Refining a helical minibinder against a DUF1398 family protein

The site on this DUF1398 family protein from Bacillaceae mixes aromatic and aliphatic side chains with charged groups and exposed backbone. A binder must cover the greasy parts without stranding the polar ones, which give up water on burial. All structures and binding outcomes here are predicted by modelling, not measured.

Target sequence: MLDELSQRGINEYEIEVATGQATYKGVYKEFKTDSQVNLVVSDNFNRKKVLAAIANISLPFLAFLQEIAEAGIVSYRVLIQEKKVLYLGARGEEIEEQLKI

Starting binder: MTEEKKEFVKAAFEILKEPDEGERIEAIKDLVKVLKKMKKDKAQKRIVNQLIENLEEVVGNPYAVGFILMTIVEILVDDAEAFDKLAEFVKSQ

This is the structural model for those sequences.
């Protein structure tokens, strides 16, 4: 695991919205944190509500998870090299957010 | 690398060097002060603030702390030498 950290850096991490569990992904190995919560993800994907949560940059992490869980997001991935965040709904819905540059 | 980025990397090392969880919590506060001075867009600010909250959640696990700090360095500092030095320190623990 540590050798992968030295080798190529961290390419992305993924958050499971229902649990807050993070998976940090290097080239050959990943590290997964413990669950923090047990949220219910809505069956109803709501793009407007996702965008509203994203715009509220002051939300604490668990409050952010609650907002996007209610909006139907099951997970999101921070793609560090691509400078973007992908939010995923249960039926393949996607919202992309740019990390500036 | 800018002075703010150098200061951030130094603050990250101070967290990793602390063997005591209580002292590590205090060191994170110093890192947050440096973060507030660094230029970030809105998405970076939200993402980094969330990573800091997760850093605090895993503060008792120095390995997890190392992963999150290196993630923030990749996002904000984007300097291979700084990342490699942190990674070697984490590996040596």
């Amino acid at each position: 695991m540590l050798d992968e950290l030295s080798q190529r850096g961290i390419n992305e991490y993924e958050i499971e919205v229902a649990t807050g569990q993070a998976t940090y992904k290097g080239v050959y190995k990943e590290f997964k944190t413990d669950s923090q919560v047990n949220l219910v993800v809505s069956d109803n994907f709501n793009r407007k509500k996702v965008l509203a949560a994203i715009a509220n940059i002051s939300l604490p992490f668990l409050a952010f998870l609650q907002e996007i869980a209610e909006a139907g997001i099951v997970s999101y991935r921070v793609l560090i090299q691509e400078k973007k965040v992908l939010y995923l709904g249960a039926r393949g819905e996607e919202i992309e957010e740019q990390l500036k540059i | 690398m800018t002075e703010e980025k150098k200061e951030f990397v130094k603050a990250a090392f101070e967290i990793l060097k602390e063997p005591d969880e209580g002292e590590r919590i205090e060191a994170i506060k110093d890192l947050v002060k440096v973060l507030k001075k660094m230029k970030k867009d809105k998405a970076q600010k939200r993402i980094v603030n969330q990573l800091i909250e997760n850093l605090e959640e895993v503060v008792g696990n120095p390995y997890a702390v190392g992963f999150i700090l290196m993630t923030i360095v990749e996002i904000l500092v984007d300097d291979a030498e700084a990342f490699d030095k942190l990674a070697e320190f984490v590996k040596s623990q």

The binder docks mainly through helices 3 and 4. Every replacement is in the binder, and each variant is compared with the template, the best design so far.

Glu57Phe + Val90Ile ranks higher and becomes the template. In helix 3, Phe57 keeps the glutamate's contact with target Gln36 and adds Asp34, while Ile90 in helix 5 finds no steady partner. Removing a negative charge near an aspartate may help, though neither replacement is tested alone.

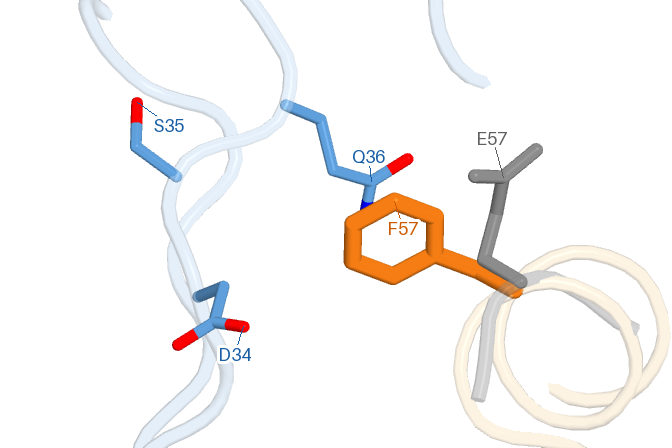
Glu57Phe beside target Asp34, Ser35 and Gln36, with the old side chain gray, the new one orange and target residues blue. Only one of the repeated predictions is pictured each time, with dashes for its possible hydrogen bonds; the text follows the consensus of the predictions, so the two can differ.

Asp41Glu + Glu53Gln + Ala64Ser ranks far lower. Glu41, in a loop, settles against target Ile101. Gln53 in helix 3 keeps the hydrogen bond to target Phe61's backbone but leaves Pro60, and Ser64 in helix 4 loses alanine's contact with target Phe31. The lost nonpolar packing may be responsible.

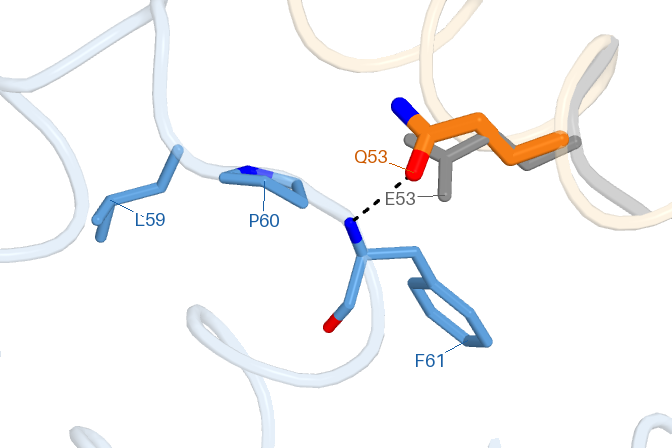
Glu53Gln with target Leu59, Pro60 and Phe61.

With Arg46Gln + Asn54Val + Tyr63Trp + Glu74Thr, predicted affinity decreases sharply, and no reliable complex emerges. All four original residues, in helices 3 and 4, made hydrogen bonds. Arg46 bonded to target Tyr87 and formed a salt bridge with Glu97, which neutral glutamine cannot reproduce, but blame cannot be assigned.

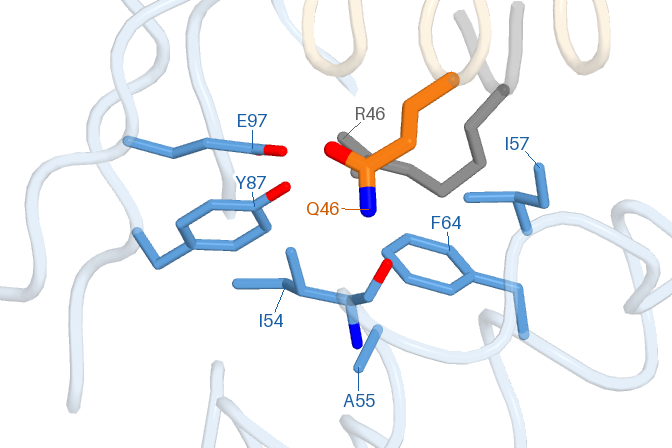
Arg46Gln, laid onto the earlier design's pose, near target Ile57, Phe64, Tyr87 and Glu97.

Phe67Ile alone increases predicted affinity and is carried forward. The helix 4 ring lay against target Ile10 and Phe31; isoleucine touches Ile10 and Tyr24, and binder Ile47 regains a contact with target Val85. The smaller, branched side chain probably lets the helices seat better.

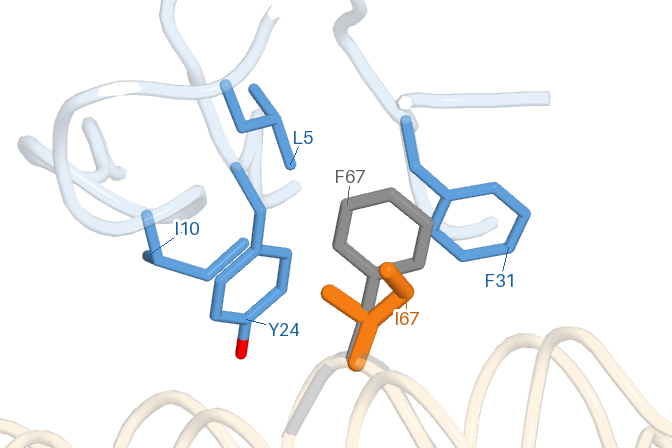
Phe67Ile among target Leu5, Ile10, Tyr24 and Phe31.

Asn49Ile + Glu53His ranks about level, so the template stays. In helix 3, Ile49 gains a contact with target Ser58. His53 trades the bond to target Phe61's backbone for one to Gln36 and rests on Phe61 and Leu62. Binder Ile47 and Leu51 lose packing, perhaps cancelling the gains.

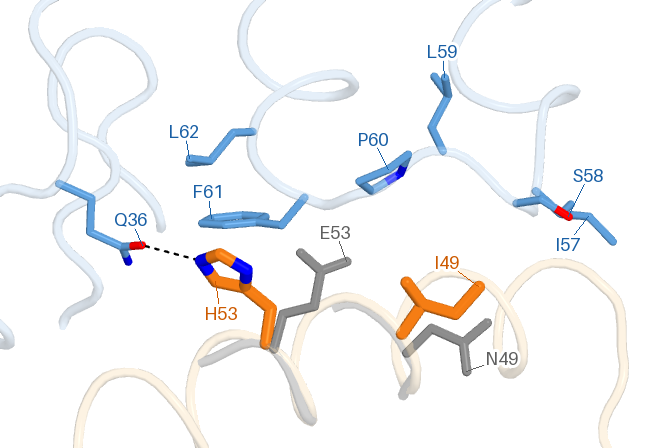
Glu53His and Asn49Ile with target Gln36, Ser58, Phe61 and Leu62.

Tyr63Lys leaves predicted affinity essentially unchanged and is set aside. Both side chains lie against target Phe31 from helix 4, suggesting that lysine's hydrocarbon stem can stand in for the ring.

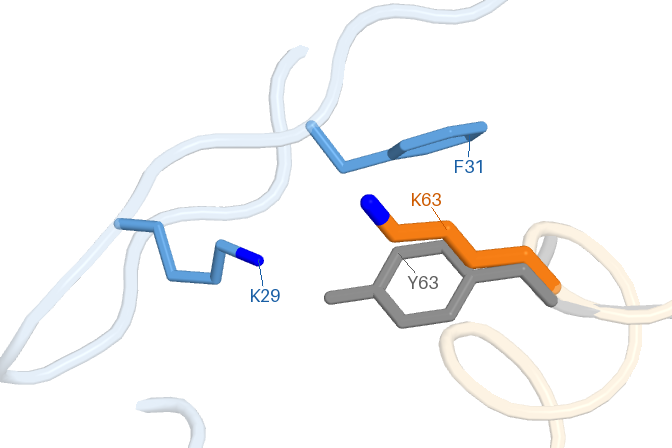
Tyr63Lys near target Lys29 and Phe31.

Asn49Ile + Glu53His + Glu74Gln ranks higher, and all three enter the template. The first two made no difference on this same template and repeat their contacts, which points to Gln74 in helix 4. Glutamate formed a salt bridge with target Arg8 and touched Ile80; glutamine lies along Gly9 and Ile10 and hydrogen-bonds to the Ile10 backbone. A neutral amide may be cheaper to bury against this loop.

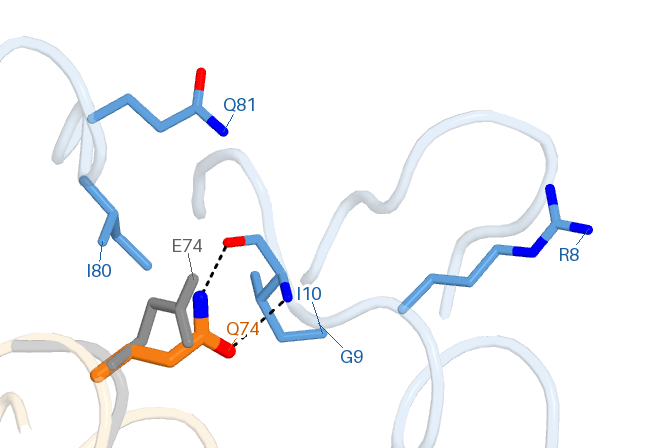
Glu74Gln with target Arg8, Gly9, Ile10 and Ile80.

Predicted affinity decreases steeply for Ala43Ile + Arg46Ala + Ile47Phe + Ala64Glu. In helix 3, Phe47 adds target Val78 and Val85, but Ile43 only grazes Glu97 and Leu99, where alanine fitted. Glu64 still meets target Phe31. The likeliest cost is Ala46, which forfeits arginine's bonds to target Tyr87, Glu97 and the Ile54 backbone.

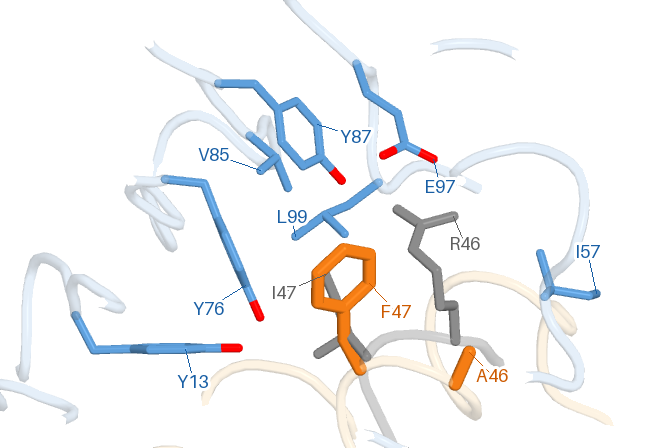
Ile47Phe and Arg46Ala with target Val85, Tyr87, Glu97 and Leu99.

Lys42Trp + Gln50Tyr + Ala87Tyr ranks lower. Trp42 touches target Ile57 as lysine did. Tyr50, mid-helix 3, swaps a hydrogen bond to target Tyr76 for one to the Leu59 backbone, and the new helix 5 tyrosine moves from target Gln7 to Asp3. Binder Asp41 and Arg46 lose bonds to the target backbone, so the added bulk may shift the helices.

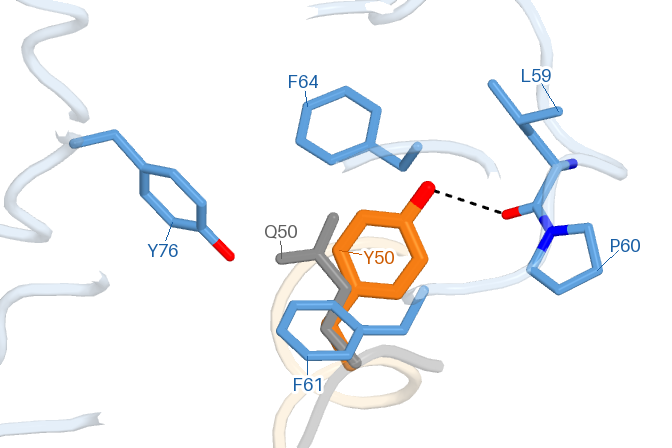
Gln50Tyr with target Leu59, Phe61, Phe64 and Tyr76.

Asn54Ile + Tyr63Lys ranks much lower. Lys63 still touches target Phe31 and was harmless earlier, so suspicion falls on Ile54 in helix 3. It contacts target Phe61 but cannot hydrogen-bond to Gln36 as asparagine did, and binder His53 also lets go of Gln36.

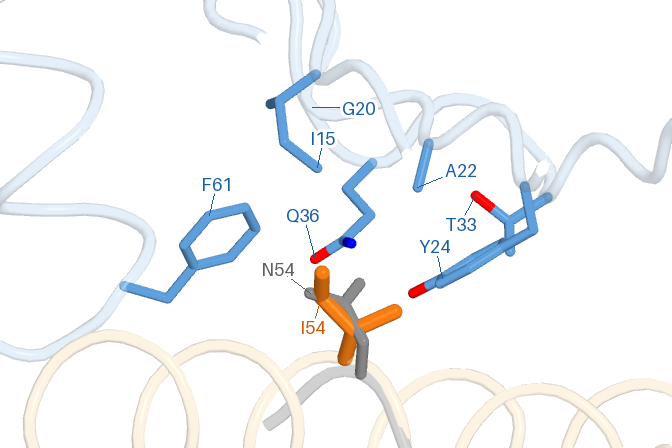
Asn54Ile near target Tyr24, Thr33, Gln36 and Phe61.

Leu51Pro + Tyr63Trp + Asp78Ala brings a large decrease in predicted affinity, with no trustworthy docking. Leu51 lay on target Tyr13, Tyr63 on Phe31, and the loop residue Asp78 paired with target Lys83. Proline probably disrupts helix 3, although Trp63 has now appeared in two variants that dock uncertainly.

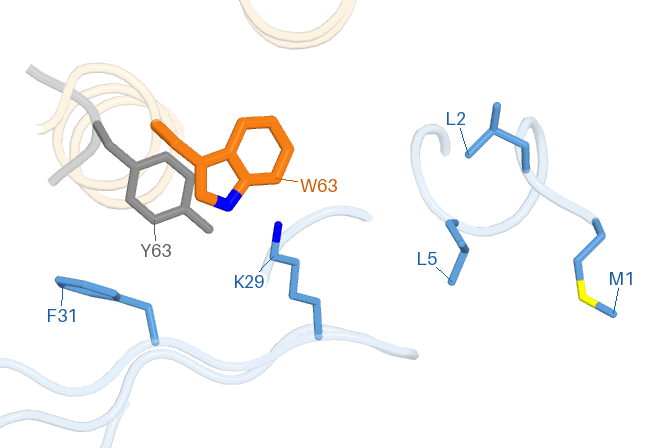
Tyr63Trp near target Leu5, Lys29 and Phe31.

For Ala43Gly + Ala87Ile, predicted affinity decreases. Without alanine's methyl group, position 43 scarcely reaches target Glu97 and Leu99, and glycine may also loosen helix 3. Ile87 loses the backbone hydrogen bond to target Gln7.

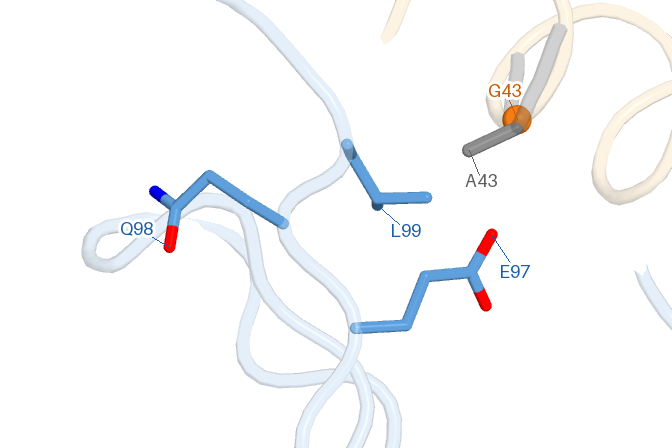
Ala43Gly beside target Glu97, Gln98 and Leu99.

Asp41Thr + Ile49Leu + Tyr63Lys + Met70Ile ranks higher and becomes the template. Thr41 shifts the loop's hydrogen bond from target Lys100's backbone to Leu99's and adds packing on Ile101. Leu49 and Ile70 keep their contacts with target Ser58 and Ser6, while Lys63 leaves Phe31. Threonine may suit the target's hydrophobic tail better than a charge does, but the credit belongs to the set.

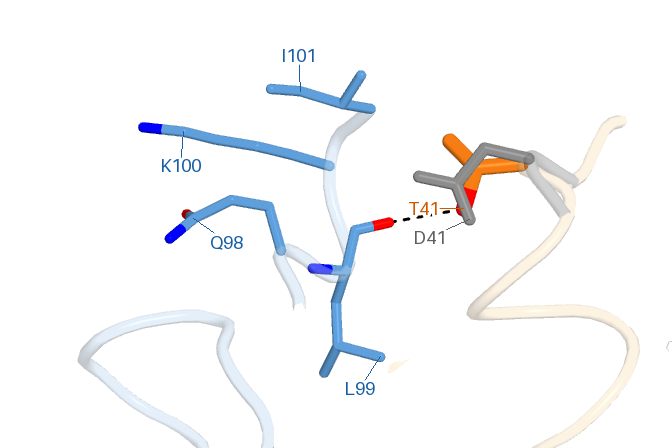
Asp41Thr along target Leu99, Lys100 and Ile101.

His53Gln + Asn54Glu + Phe57His + Ile70Leu ranks far lower. Gln53 keeps the bond to target Gln36 but leaves Leu62, Glu54 adds a bond to target Tyr24, and His57 trades packing on target Asp34 for a bond to its backbone. Leu70 stays on target Ser6. The extra hydrogen bonds may not repay burying a charge and losing packing along helix 3.

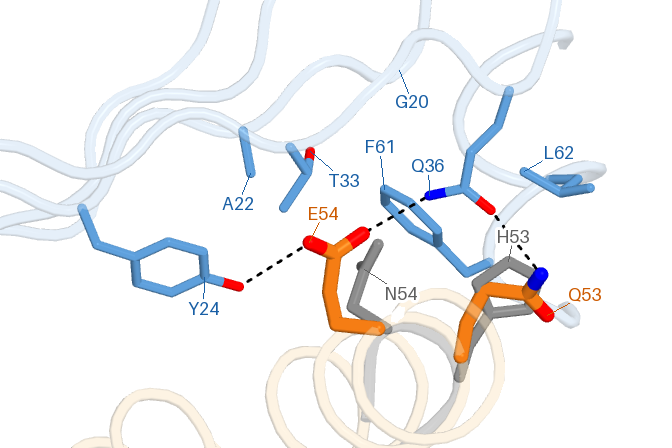
Asn54Glu and His53Gln with target Tyr24, Gln36, Phe61 and Leu62.

Leu49Arg + Asn61Tyr scarcely alters predicted affinity and is not kept. Arginine touches target Ser58 as leucine did, and loop position 61 goes from brushing target Phe31 to no steady contact. Both positions seem tolerant.

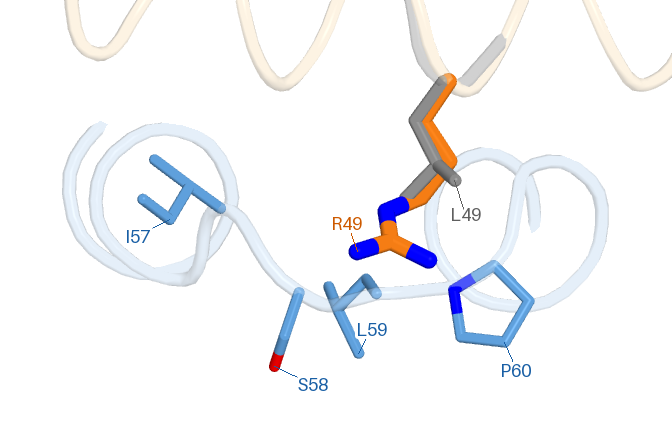
Leu49Arg beside target Ile57, Ser58 and Leu59.

His53Leu by itself decreases predicted affinity greatly. Leucine keeps target Phe61 but loses Leu62 and the hydrogen bond to Gln36, and binder Arg46 loses its bond to target Tyr87. Since glutamate also served here, the position seems to need polarity together with a close fit.

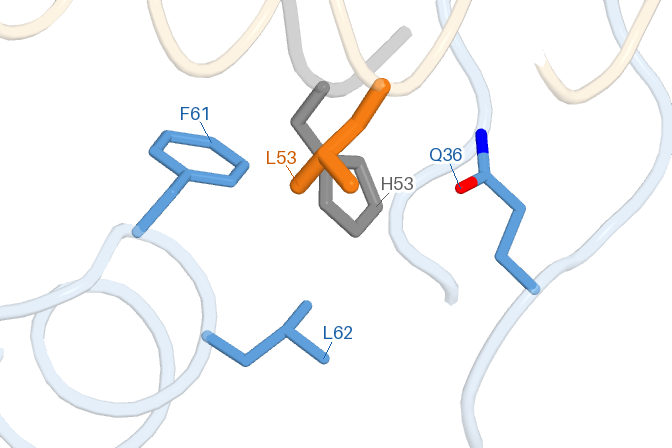
His53Leu with target Gln36, Phe61 and Leu62.

Ala43Leu + Leu49Tyr + Lys63Arg + Phe83Trp ranks much lower. Leu43 loses target Glu97 and Leu99, Tyr49 loses Ser58, and Arg63 only skims Phe31. Trp83 in helix 5 keeps target Gly9 but exchanges Gln7 for Leu5 and Ser6. Larger side chains may be holding helix 3 away from the surface.

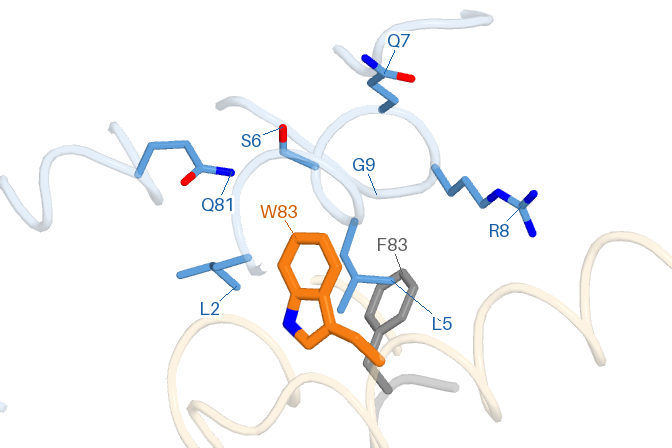
Phe83Trp near target Leu5, Ser6, Gln7 and Gly9.

Gln44Arg + Leu49Gln + Ile68Ser + Ala87Ile produces a steep decrease in predicted affinity. Arg44 in helix 3 gains a bond to target Leu99's backbone, but Gln49 leaves Ser58, Ser68 in helix 4 nearly loses target Tyr24, and Ile87 again gives up the Gln7 bond. One new hydrogen bond apparently cannot offset these losses.

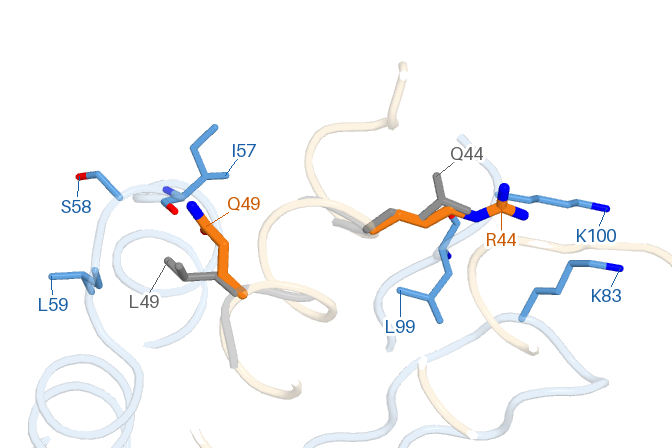
Gln44Arg and Leu49Gln with target Ile57, Ser58 and Leu99.

The best design carries Asp41Thr + Asn49Leu + Glu53His + Glu57Phe + Tyr63Lys + Phe67Ile + Met70Ile + Glu74Gln + Val90Ile. It ranks far higher than the start, with a confidently modelled interface.

Final binder: MTEEKKEFVKAAFEILKEPDEGERIEAIKDLVKVLKKMKKTKAQKRIVLQLIHNLEFVVGNPKAVGIILITIVQILVDDAEAFDKLAEFIKSQ

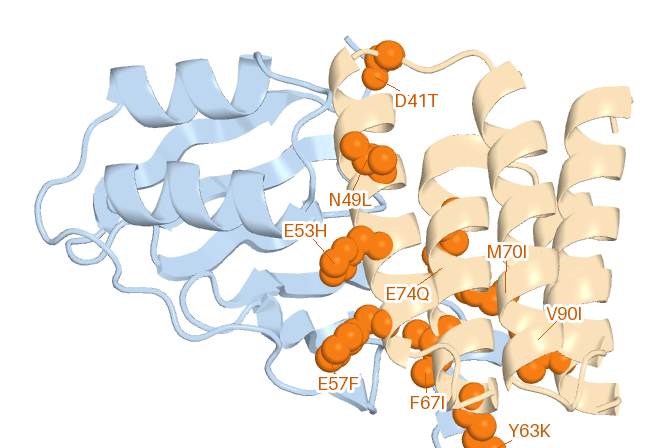
The final complex, with the target pale blue, the binder pale orange and side chains that differ from the start as orange spheres.

The predictions favor a binder whose helix 3 combines packing with well-placed polar groups: Arg46 at target Tyr87 and Glu97, Gln50 at target Tyr76, and His53 and Asn54 at target Gln36, with Phe57 alongside. On helix 4 they favor compact nonpolar residues, Ala64, Ile67 and Ile68, over the patch around target Tyr24 and Phe31, and neutral Gln74 against the target Ile10 backbone. Thr41 fits the target's tail, while positions 49 and 63 accept some variety.

The evidence is most direct at positions 53, 67 and 74, and elsewhere comes largely from combined replacements. It argues against leucine at 53, against replacing Arg46 or Asn54, and against proline within helix 3. Alanine is best kept at 43 and 87, since every variant that changes either ranks lower.